Mutations in a minibinder against a UspA domain-containing protein

A tyrosine on an accessible strand marked the site studied on the target, a UspA domain-containing protein from Liquorilactobacillus vini. Beside it lay a loop and a helix bearing both nonpolar and charged side chains. Binding was never measured, and every structure and outcome here is a computed prediction.

Target sequence: MMKENQPPQLLVCLSNSASNRQTLRLAADLAAGRQAKLSGIYISQSSTLVNDPGLLANFRLAEDLGMKITILYGTDRVHLLSEYAKQKKITTLIYERGYLKG

Starting binder, 88 residues: MTPKEAFEILLEKLREKTKNVEVEPPKIDEDGEIYAIKATDKKLVVIIIRQLEKGIQFVLIIEKDEPPPPLSSEVKFFDNIEEVLDFI

The predicted pose of the binder on its target:
């Protein structure tokens, strides 16, 4: 298997919950401590508008912390994350408890 | 400028560019009303307009033109309507 020869690539999963703010701040701290690149992802199970106030507040926090935010669309969250992480060579996936079950 | 005034300007501008414009009823949070315009033509997907404590915020969700599936979008933030008008 190929060894990683680039800085760690951290990916943070975004949600509309207030607890997501703590996850985002911890991810930023971890990225700084590891000198890692940090990006955010939101998986929408609908093509409808992403105008939930809690989600938008979390998007804003992520942007303020230096994350580029990507939105993926689909219903199989684990599959989408796995394929995206492989494509973007993500070394660490950061998410709050329960995220992958919901 | 208020979020409602910005919404009306952007809605008029988007309707000049495309017939596929959808509007959601405004949502209300502690900071006031949130307006959203969905344009289903080409790369622009959503414009969200809200009032924050430090000023008006525009959030644009832009469809990426990247094969293959799955479809993805990126998020851009602007602090004034002129930047949004120049972008769209």
């Amino acid at each position: 298997m190929m060894k990683e020869n680039q800085p760690p690539q951290l990916l943070v999963c975004l949600s509309n919950s207030a607890s997501n703010r703590q996850t985002l701040r911890l991810a930023a701290d971890l990225a700084a401590g590891r000198q890692a690149k940090l990006s955010g992802i939101y998986i929408s199970q609908s093509s409808t508008l992403v105008n939930d106030p809690g989600l938008l507040a979390n998007f804003r926090l992520a942007e303020d912390l230096g994350m580029k935010i990507t939105i993926l669309y689909g219903t199989d969250r684990v599959h989408l994350l796995s394929e995206y992480a492989k494509q973007k060579k993500i070394t660490t996936l950061i998410y709050e408890r329960g995220y992958l079950k919901g | 400028m208020t979020p409602k005034e910005a919404f009306e300007i952007l809605l008029e501008k988007l309707r000049e560019k495309t017939k596929n414009v959808e509007v959601e009823p405004p949502k209300i949070d502690e900071d006031g009303e949130i307006y959203a315009i969905k344009a289903t033509d080409k790369k622009l997907v959503v414009i969200i307009i809200r009032q924050l404590e430090k000023g008006i915020q525009f959030v644009l969700i832009i469809e990426k033109d990247e094969p293959p599936p799955p479809l993805s979008s990126e998020v851009k933030f602007f602090d004034n309507i002129e930047e949004v008008l120049d972008f769209i």

In the starting model, Ser73 and Val75 on the binder's sixth strand formed backbone hydrogen bonds with target Ile71 and Ile69. Binder Phe77 lay against target Phe59, Arg60 and Glu63, while other strands covered the target from Leu49 to Leu56. Each mutant was compared with the parent sequence, meaning the best design at that point.

Relative to the parent sequence, P69L made the predicted interaction neither stronger nor weaker. The loop proline had no steady partner, whereas leucine reached target Tyr84 and Gln87. The added contact brought no evident benefit, and proline was retained.

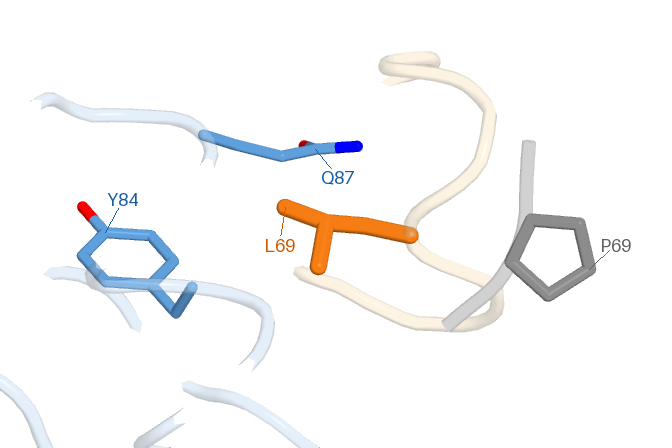
P69L beside target Tyr84 and Gln87, with the old side chain gray, the new one orange and target residues blue. The close-ups each come from a single predicted structure, whose polar contacts are dashed; the discussion ignores those that don't recur across predictions.

K27M was a predicted setback. Lys27, on the binder's second strand, had rested against target Asn51 and hydrogen-bonded to it, and the mutant could not be placed with confidence. Methionine has a similar length but no amino group, so the polar tip probably mattered.

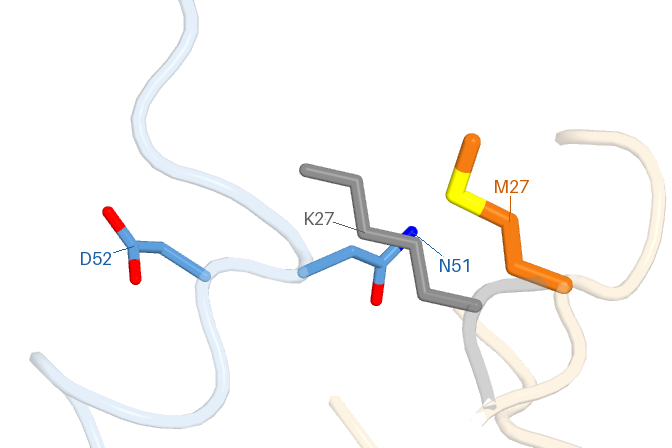
K27M with target Asn51 and Asp52.

The I62E mutant was predicted to bind more strongly and became the parent sequence. Neither residue at this fifth-strand position held a steady contact with the target. Binder Ala36 newly met target Leu49, but the contacts left the gain largely unexplained.

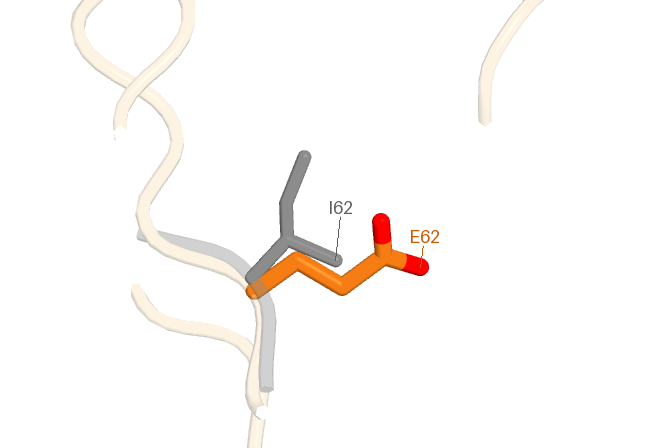
I62E, with no target residue near enough to draw.

With S73Q, predicted binding got worse. Glutamine preserved the serine's backbone bond to target Ile71, and its hydrogen bond and packing with target Tyr73. Elsewhere, binder Pro67 and Pro68 reached target Gln87 while Ala36 left target Leu49, suggesting that the longer side chain shifted the binder. Serine stayed.

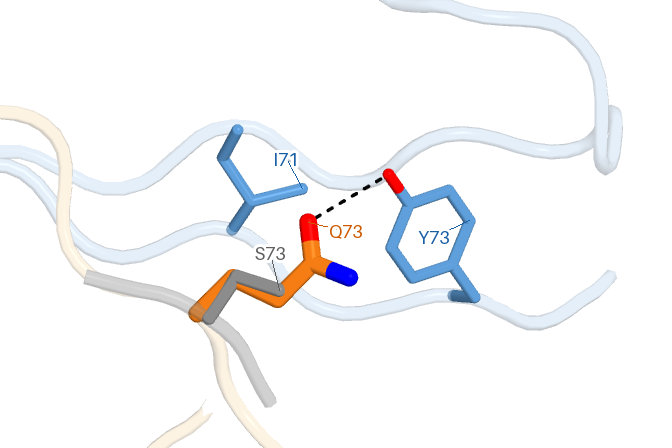
S73Q with target Ile71 and Tyr73.

Together, K19D, Q57M and F77V strengthened the predicted interaction, and all were carried forward. Binder loop position 19 remained out of contact. On the fifth strand, Gln57 had only grazed target Arg60, whereas methionine laid its flexible, nonpolar chain against that residue and target Leu56. Val77 kept target Arg60 and Glu63 but gave up the phenylalanine's contacts with Phe59 and Ile69. Binder Asp79 gained a salt bridge to Arg60, and binder Arg50 a hydrogen bond to the backbone of target Pro53. The fit against the helix may have improved, though no single mutation could be credited.

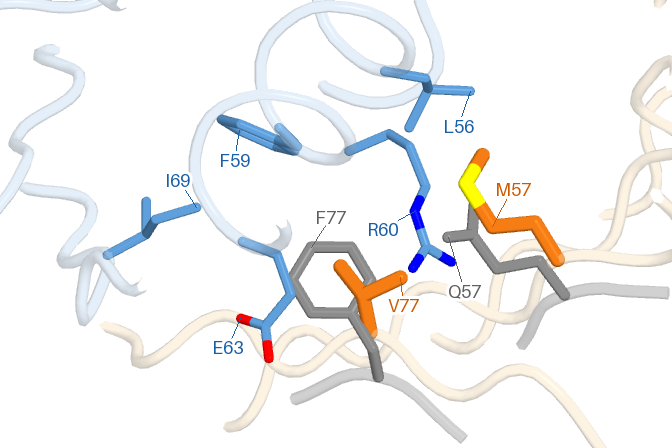
F77V and Q57M with target Leu56, Phe59, Arg60, Glu63 and Ile69.

The combination of I34V, R50K and V77A was a large predicted setback. Binder Val34 still touched target Pro53, and Ala77 still touched target Arg60 and Glu63. Lys50, however, lost the arginine's hold on target Pro53 and Leu56, and binder Lys27 and Ile48 parted from target Asn51. Shortening several strand side chains at once may have loosened the interface, but their effects were not separated.

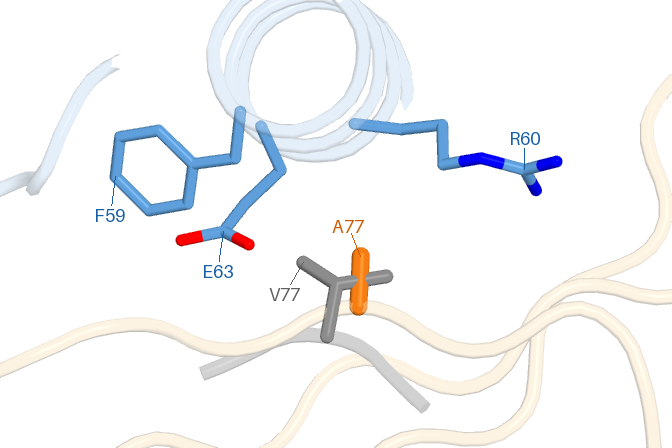
V77A with target Phe59, Arg60 and Glu63.

Made again in the newer parent sequence, S73Q was predicted to bind less strongly. Its contacts with target Ile71 and Tyr73 persisted, but binder Ile48 left target Asn51 and Leu56, other residues moved in, and binder Arg50 lost its bond to target Pro53. Once more, the longer residue seemed to disturb packing at a distance.

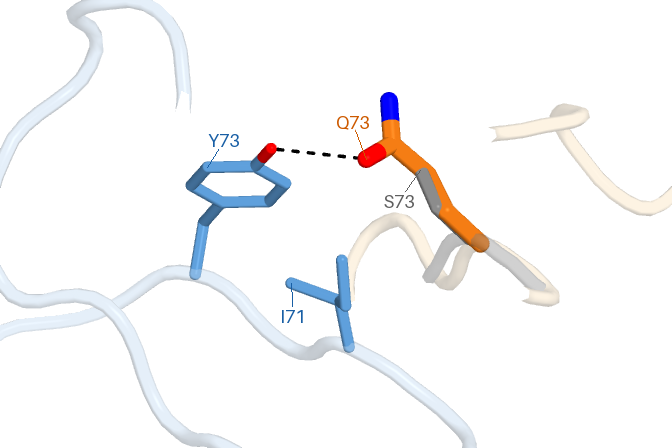
S73Q in the newer parent sequence, with target Ile71 and Tyr73.

For F78W, predicted binding worsened. This sixth-strand phenylalanine had no steady target contact, and tryptophan only brushed target Arg60. The mutant was not kept, although binder Leu71 gained a backbone bond to target Tyr73 and Ala36 met target Leu49. The contacts did not explain the decline.

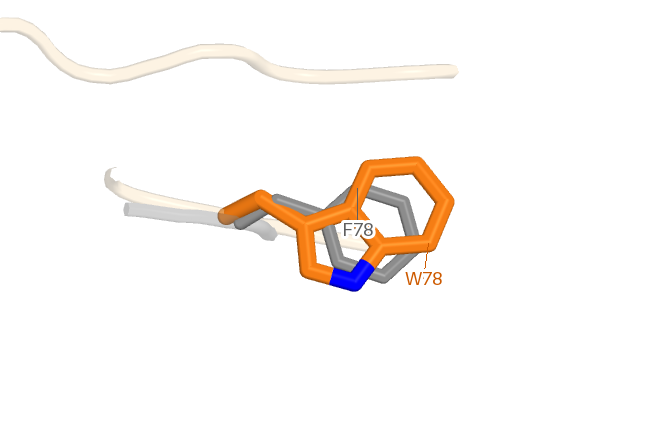
F78W, with no target residue near enough to draw.

Compared with the parent sequence, L52V weakened the predicted interaction. The loop leucine had leaned on target Arg60, which valine did not reach, and binder Arg50 lost its bond to target Pro53. Valine, which branches close to the backbone, may have suited this loop poorly.

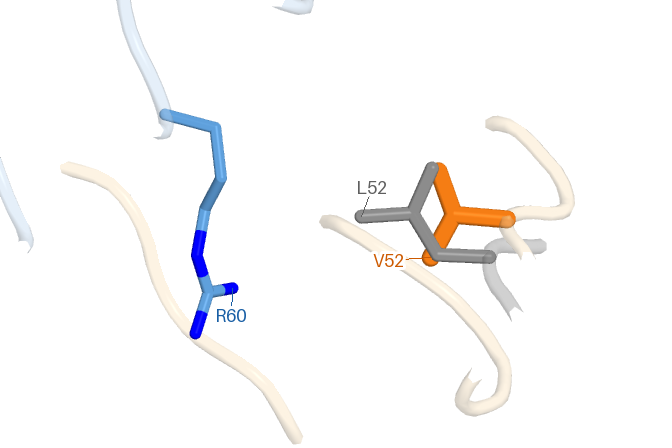
L52V with target Arg60.

E66I amounted to a setback in the prediction. The loop glutamate had just reached target Lys88, while isoleucine had no steady partner, and the bond from binder Arg50 to target Pro53 was lost. Removing a negative charge near a lysine may have contributed, although that contact had been marginal.

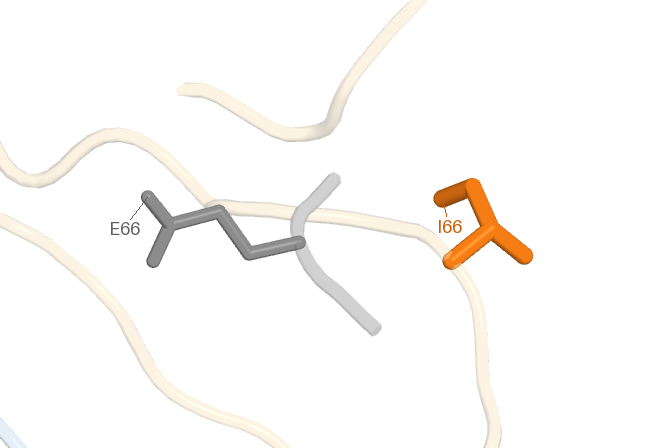
E66I, with the old binder laid onto the new pose and no target residue near enough to draw.

The V77R mutant was expected to bind far less strongly and had no reliable docked arrangement. Valine had sat against target Arg60 and Glu63. Arginine could in principle pair with the glutamate, but it probably brought a long, positive side chain too close to Arg60.

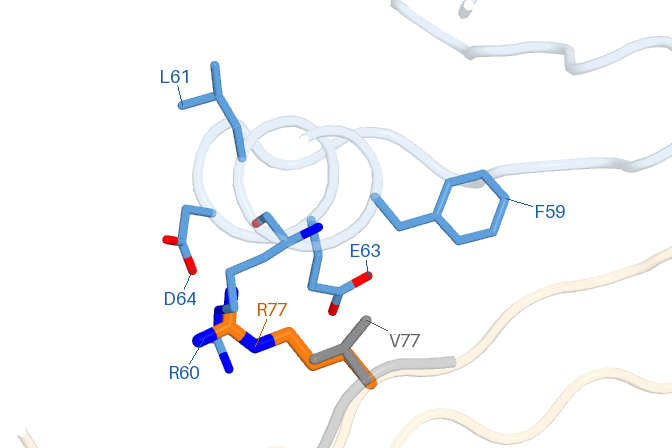
V77R laid onto the earlier design's pose, with target Phe59, Arg60, Leu61, Glu63 and Asp64.

With I49L, I56L and E74Y, predicted binding stayed where it was. Binder position 49, on the fourth strand, gained contact with target Leu56 as binder Ile48 lost it, and binder loop position 56 remained unengaged. Binder Tyr74 exchanged the glutamate's packing on target Lys68 for glancing contact with Ile69 and Thr70. Gains and losses apparently balanced, and the parent sequence stood.

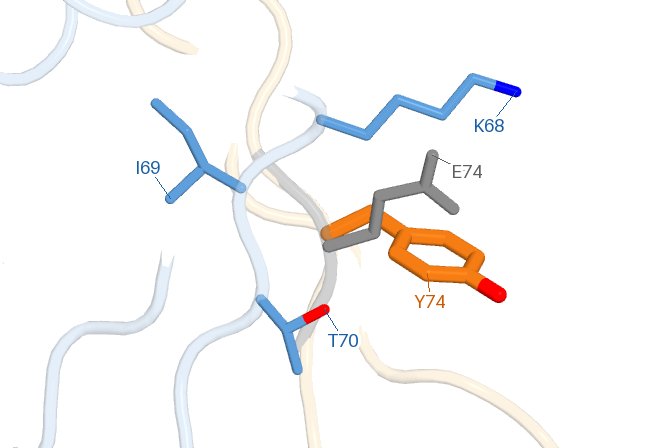
E74Y with target Lys68, Ile69 and Thr70.

L52R made the predicted interaction stronger and was adopted. Arginine had no steady target contact and, like valine, gave up both the packing on target Arg60 and the bond from binder Arg50 to target Pro53. Those losses alone therefore could not explain the valine result. Here binder Ile47 and Ile49 replaced Ile48 against target Leu56, so the benefit may have been indirect, although similar repacking had also appeared in mutants that did not improve.

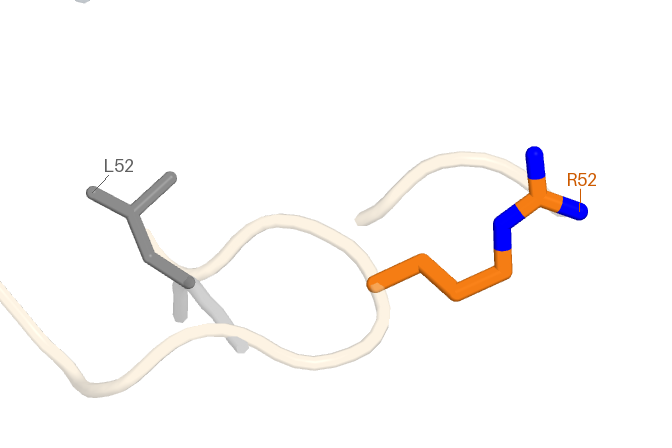
L52R, with the old binder laid onto the new pose and no target residue near enough to draw.

Taken together, K27Y, K76R and V77E were a severe predicted setback, leaving the binder's placement uncertain. Binder Lys27 had lightly touched target Asn51 and Pro53, Lys76 had skimmed target Glu63, and Val77 had packed on target Arg60 and Glu63. A glutamate at 77 could have been repelled by Glu63, but the loss of Lys27 was also a plausible cause.

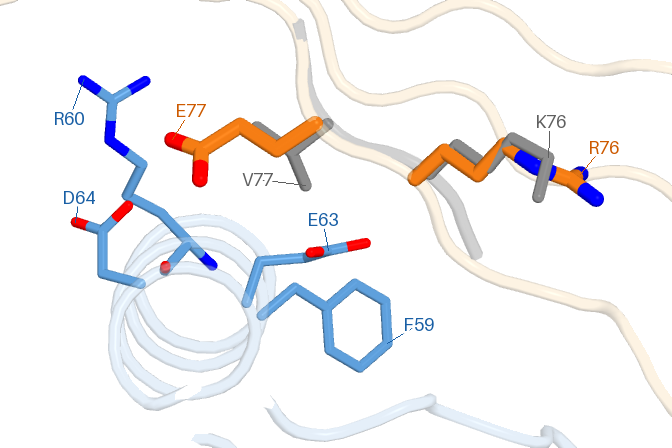
V77E and K76R laid onto the earlier design's pose, with target Phe59, Arg60, Glu63 and Asp64.

The S73E mutant was predicted to bind much less strongly. Glutamate kept the hydrogen bonds to target Ile71 and Tyr73, losing only the serine's packing on Ile71. That small change hardly explained so large a decline. By analogy with glutamine, length was probably unfavorable, and a charge beside the paired strands may have added to the cost.

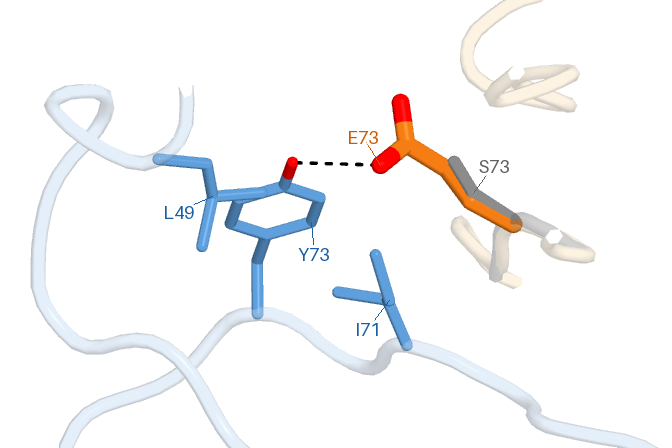
S73E with target Leu49, Ile71 and Tyr73.

With E24F, G32H and A36T, predicted binding got better, and the mutant became the parent sequence. Binder positions 24 and 32 had lacked steady contacts, but Phe24 on the first strand now covered target Leu49, and His32 on the third met target Pro53. Ala36 had scarcely reached target Val50, whereas threonine packed on target Leu49 and hydrogen-bonded to Asn51. Binder Ile61 also regained target Val50. Rings against nonpolar residues and a hydroxyl beside an amide plausibly suited this region, though the gain belonged to the set.

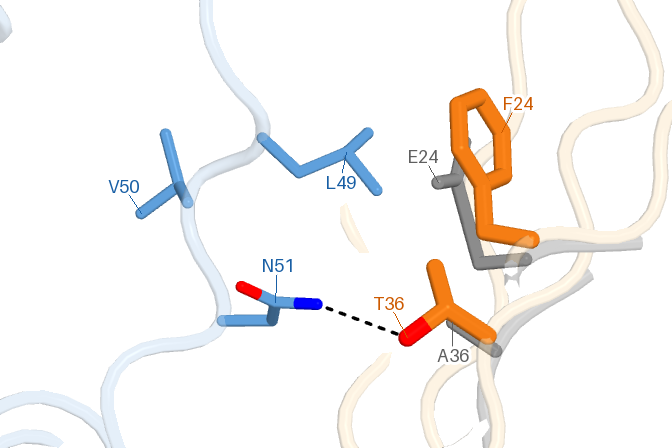
A36T and E24F with target Leu49, Val50 and Asn51.

V45I, P69L and S72A together were a neutral change in the prediction and were not retained. Binder position 45 stayed out of contact, and Ala72, like serine, only skirted the target strand from Thr70 to Tyr73. Unlike proline, binder Leu69 reached target Leu72, Glu83 and Tyr84. Binder Glu66 also formed a salt bridge with target Lys88, yet extra contact from this loop again brought no evident advantage.

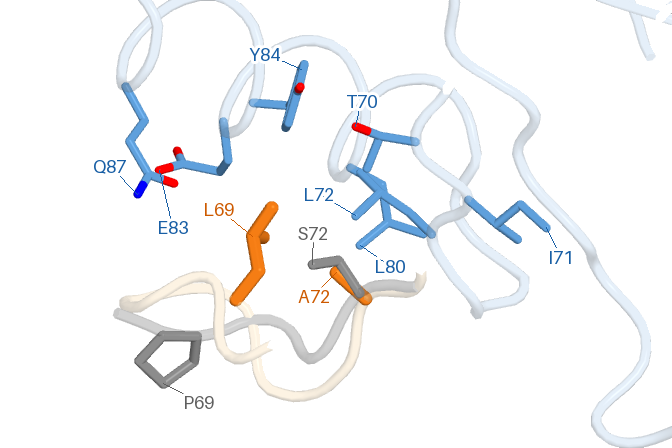
S72A and P69L with target Thr70, Ile71, Leu72, Tyr73, Leu80, Glu83, Tyr84 and Gln87.

The K43Q mutant was expected to bind about as strongly as the parent sequence, which was kept. Neither residue at this fourth-strand position engaged the target, so the charge appeared unimportant. Binder Pro70 newly touched target Leu72, without evident effect.

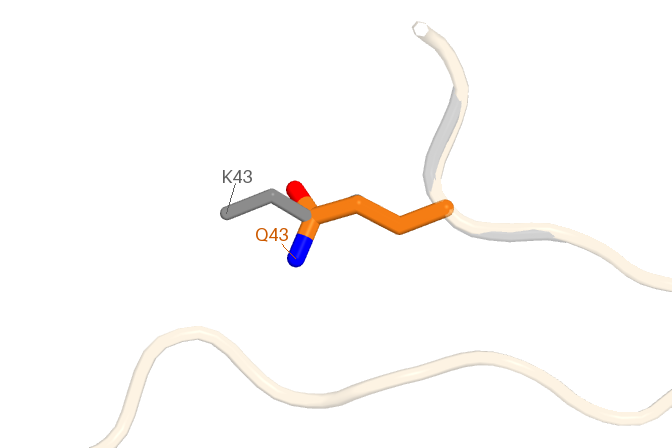
K43Q, with no target residue near enough to draw.

Under T36V, E74L and V75I, predicted binding became far worse. Binder Leu74 packed on target Thr70, where glutamate had only grazed Ile69, and binder Ile75 kept all the valine's contacts. Val36 still met target Leu49 but lacked the hydroxyl that had bonded to Asn51. Binder Lys27 and Ile47 also lost Asn51, and Pro68 left target Gln87. Disruption around Asn51 was a plausible cause, although crowding by the larger strand residues could not be excluded.

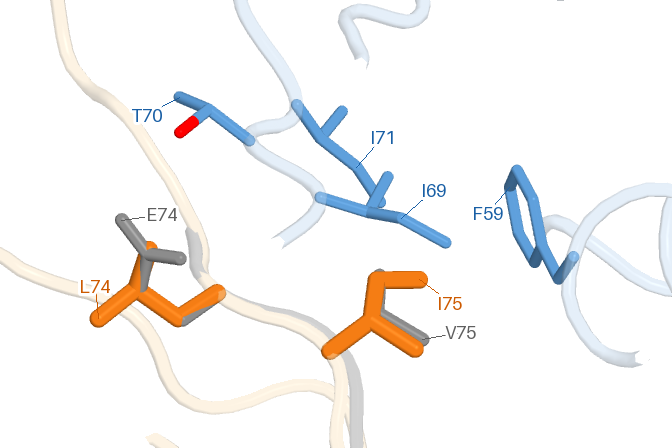
V75I and E74L with target Phe59, Ile69, Thr70 and Ile71.

The best design overall thus carried K19D, E24F, G32H, A36T, L52R, Q57M, I62E and F77V. It was predicted to bind far better than the starting design, with a confidently modelled interface.

Final binder: MTPKEAFEILLEKLREKTDNVEVFPPKIDEDHEIYTIKATDKKLVVIIIRQREKGIMFVLIEEKDEPPPPLSSEVKVFDNIEEVLDFI

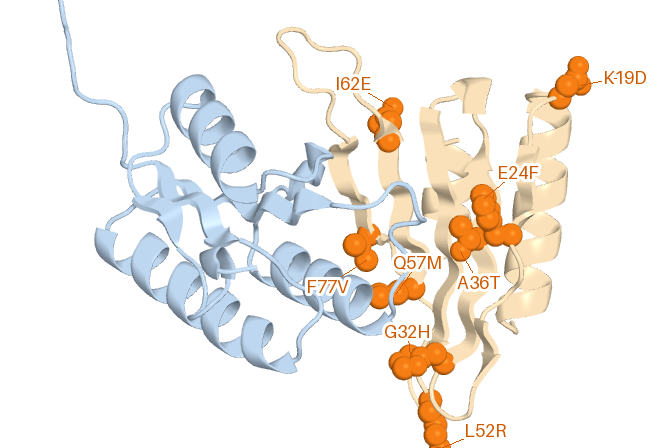
The final complex, with the target pale blue, the binder pale orange and side chains that differ from the start as orange spheres.

The predictions favored a binder that paired its edge strand with target Ile69 and Ile71. This meant a small polar serine at binder position 73, bonded to target Tyr73, and a nonpolar valine at 75 against target Phe59, Ile69 and Ile71. Target Asn51 was best served by hydrogen-bonding partners, binder Lys27 and Thr36. Around it, the best design covered target Leu49 with Phe24, Val50 with Ile61, Pro53 with His32 and Ile34, and Leu56 with Ile47, Ile49, Met57 and Val59. At target Arg60 and Glu63, the models favored a compact, uncharged valine at binder position 77, with binder Asp79 supplying the salt bridge to Arg60.

The same predictions argued against long side chains at binder position 73, charge at 77, and removal of the polar groups facing target Asn51, although some of this evidence came from combined mutations. Extra contacts from binder position 69 offered little, whereas Arg52 and Glu62 were favored without steadily touching the target.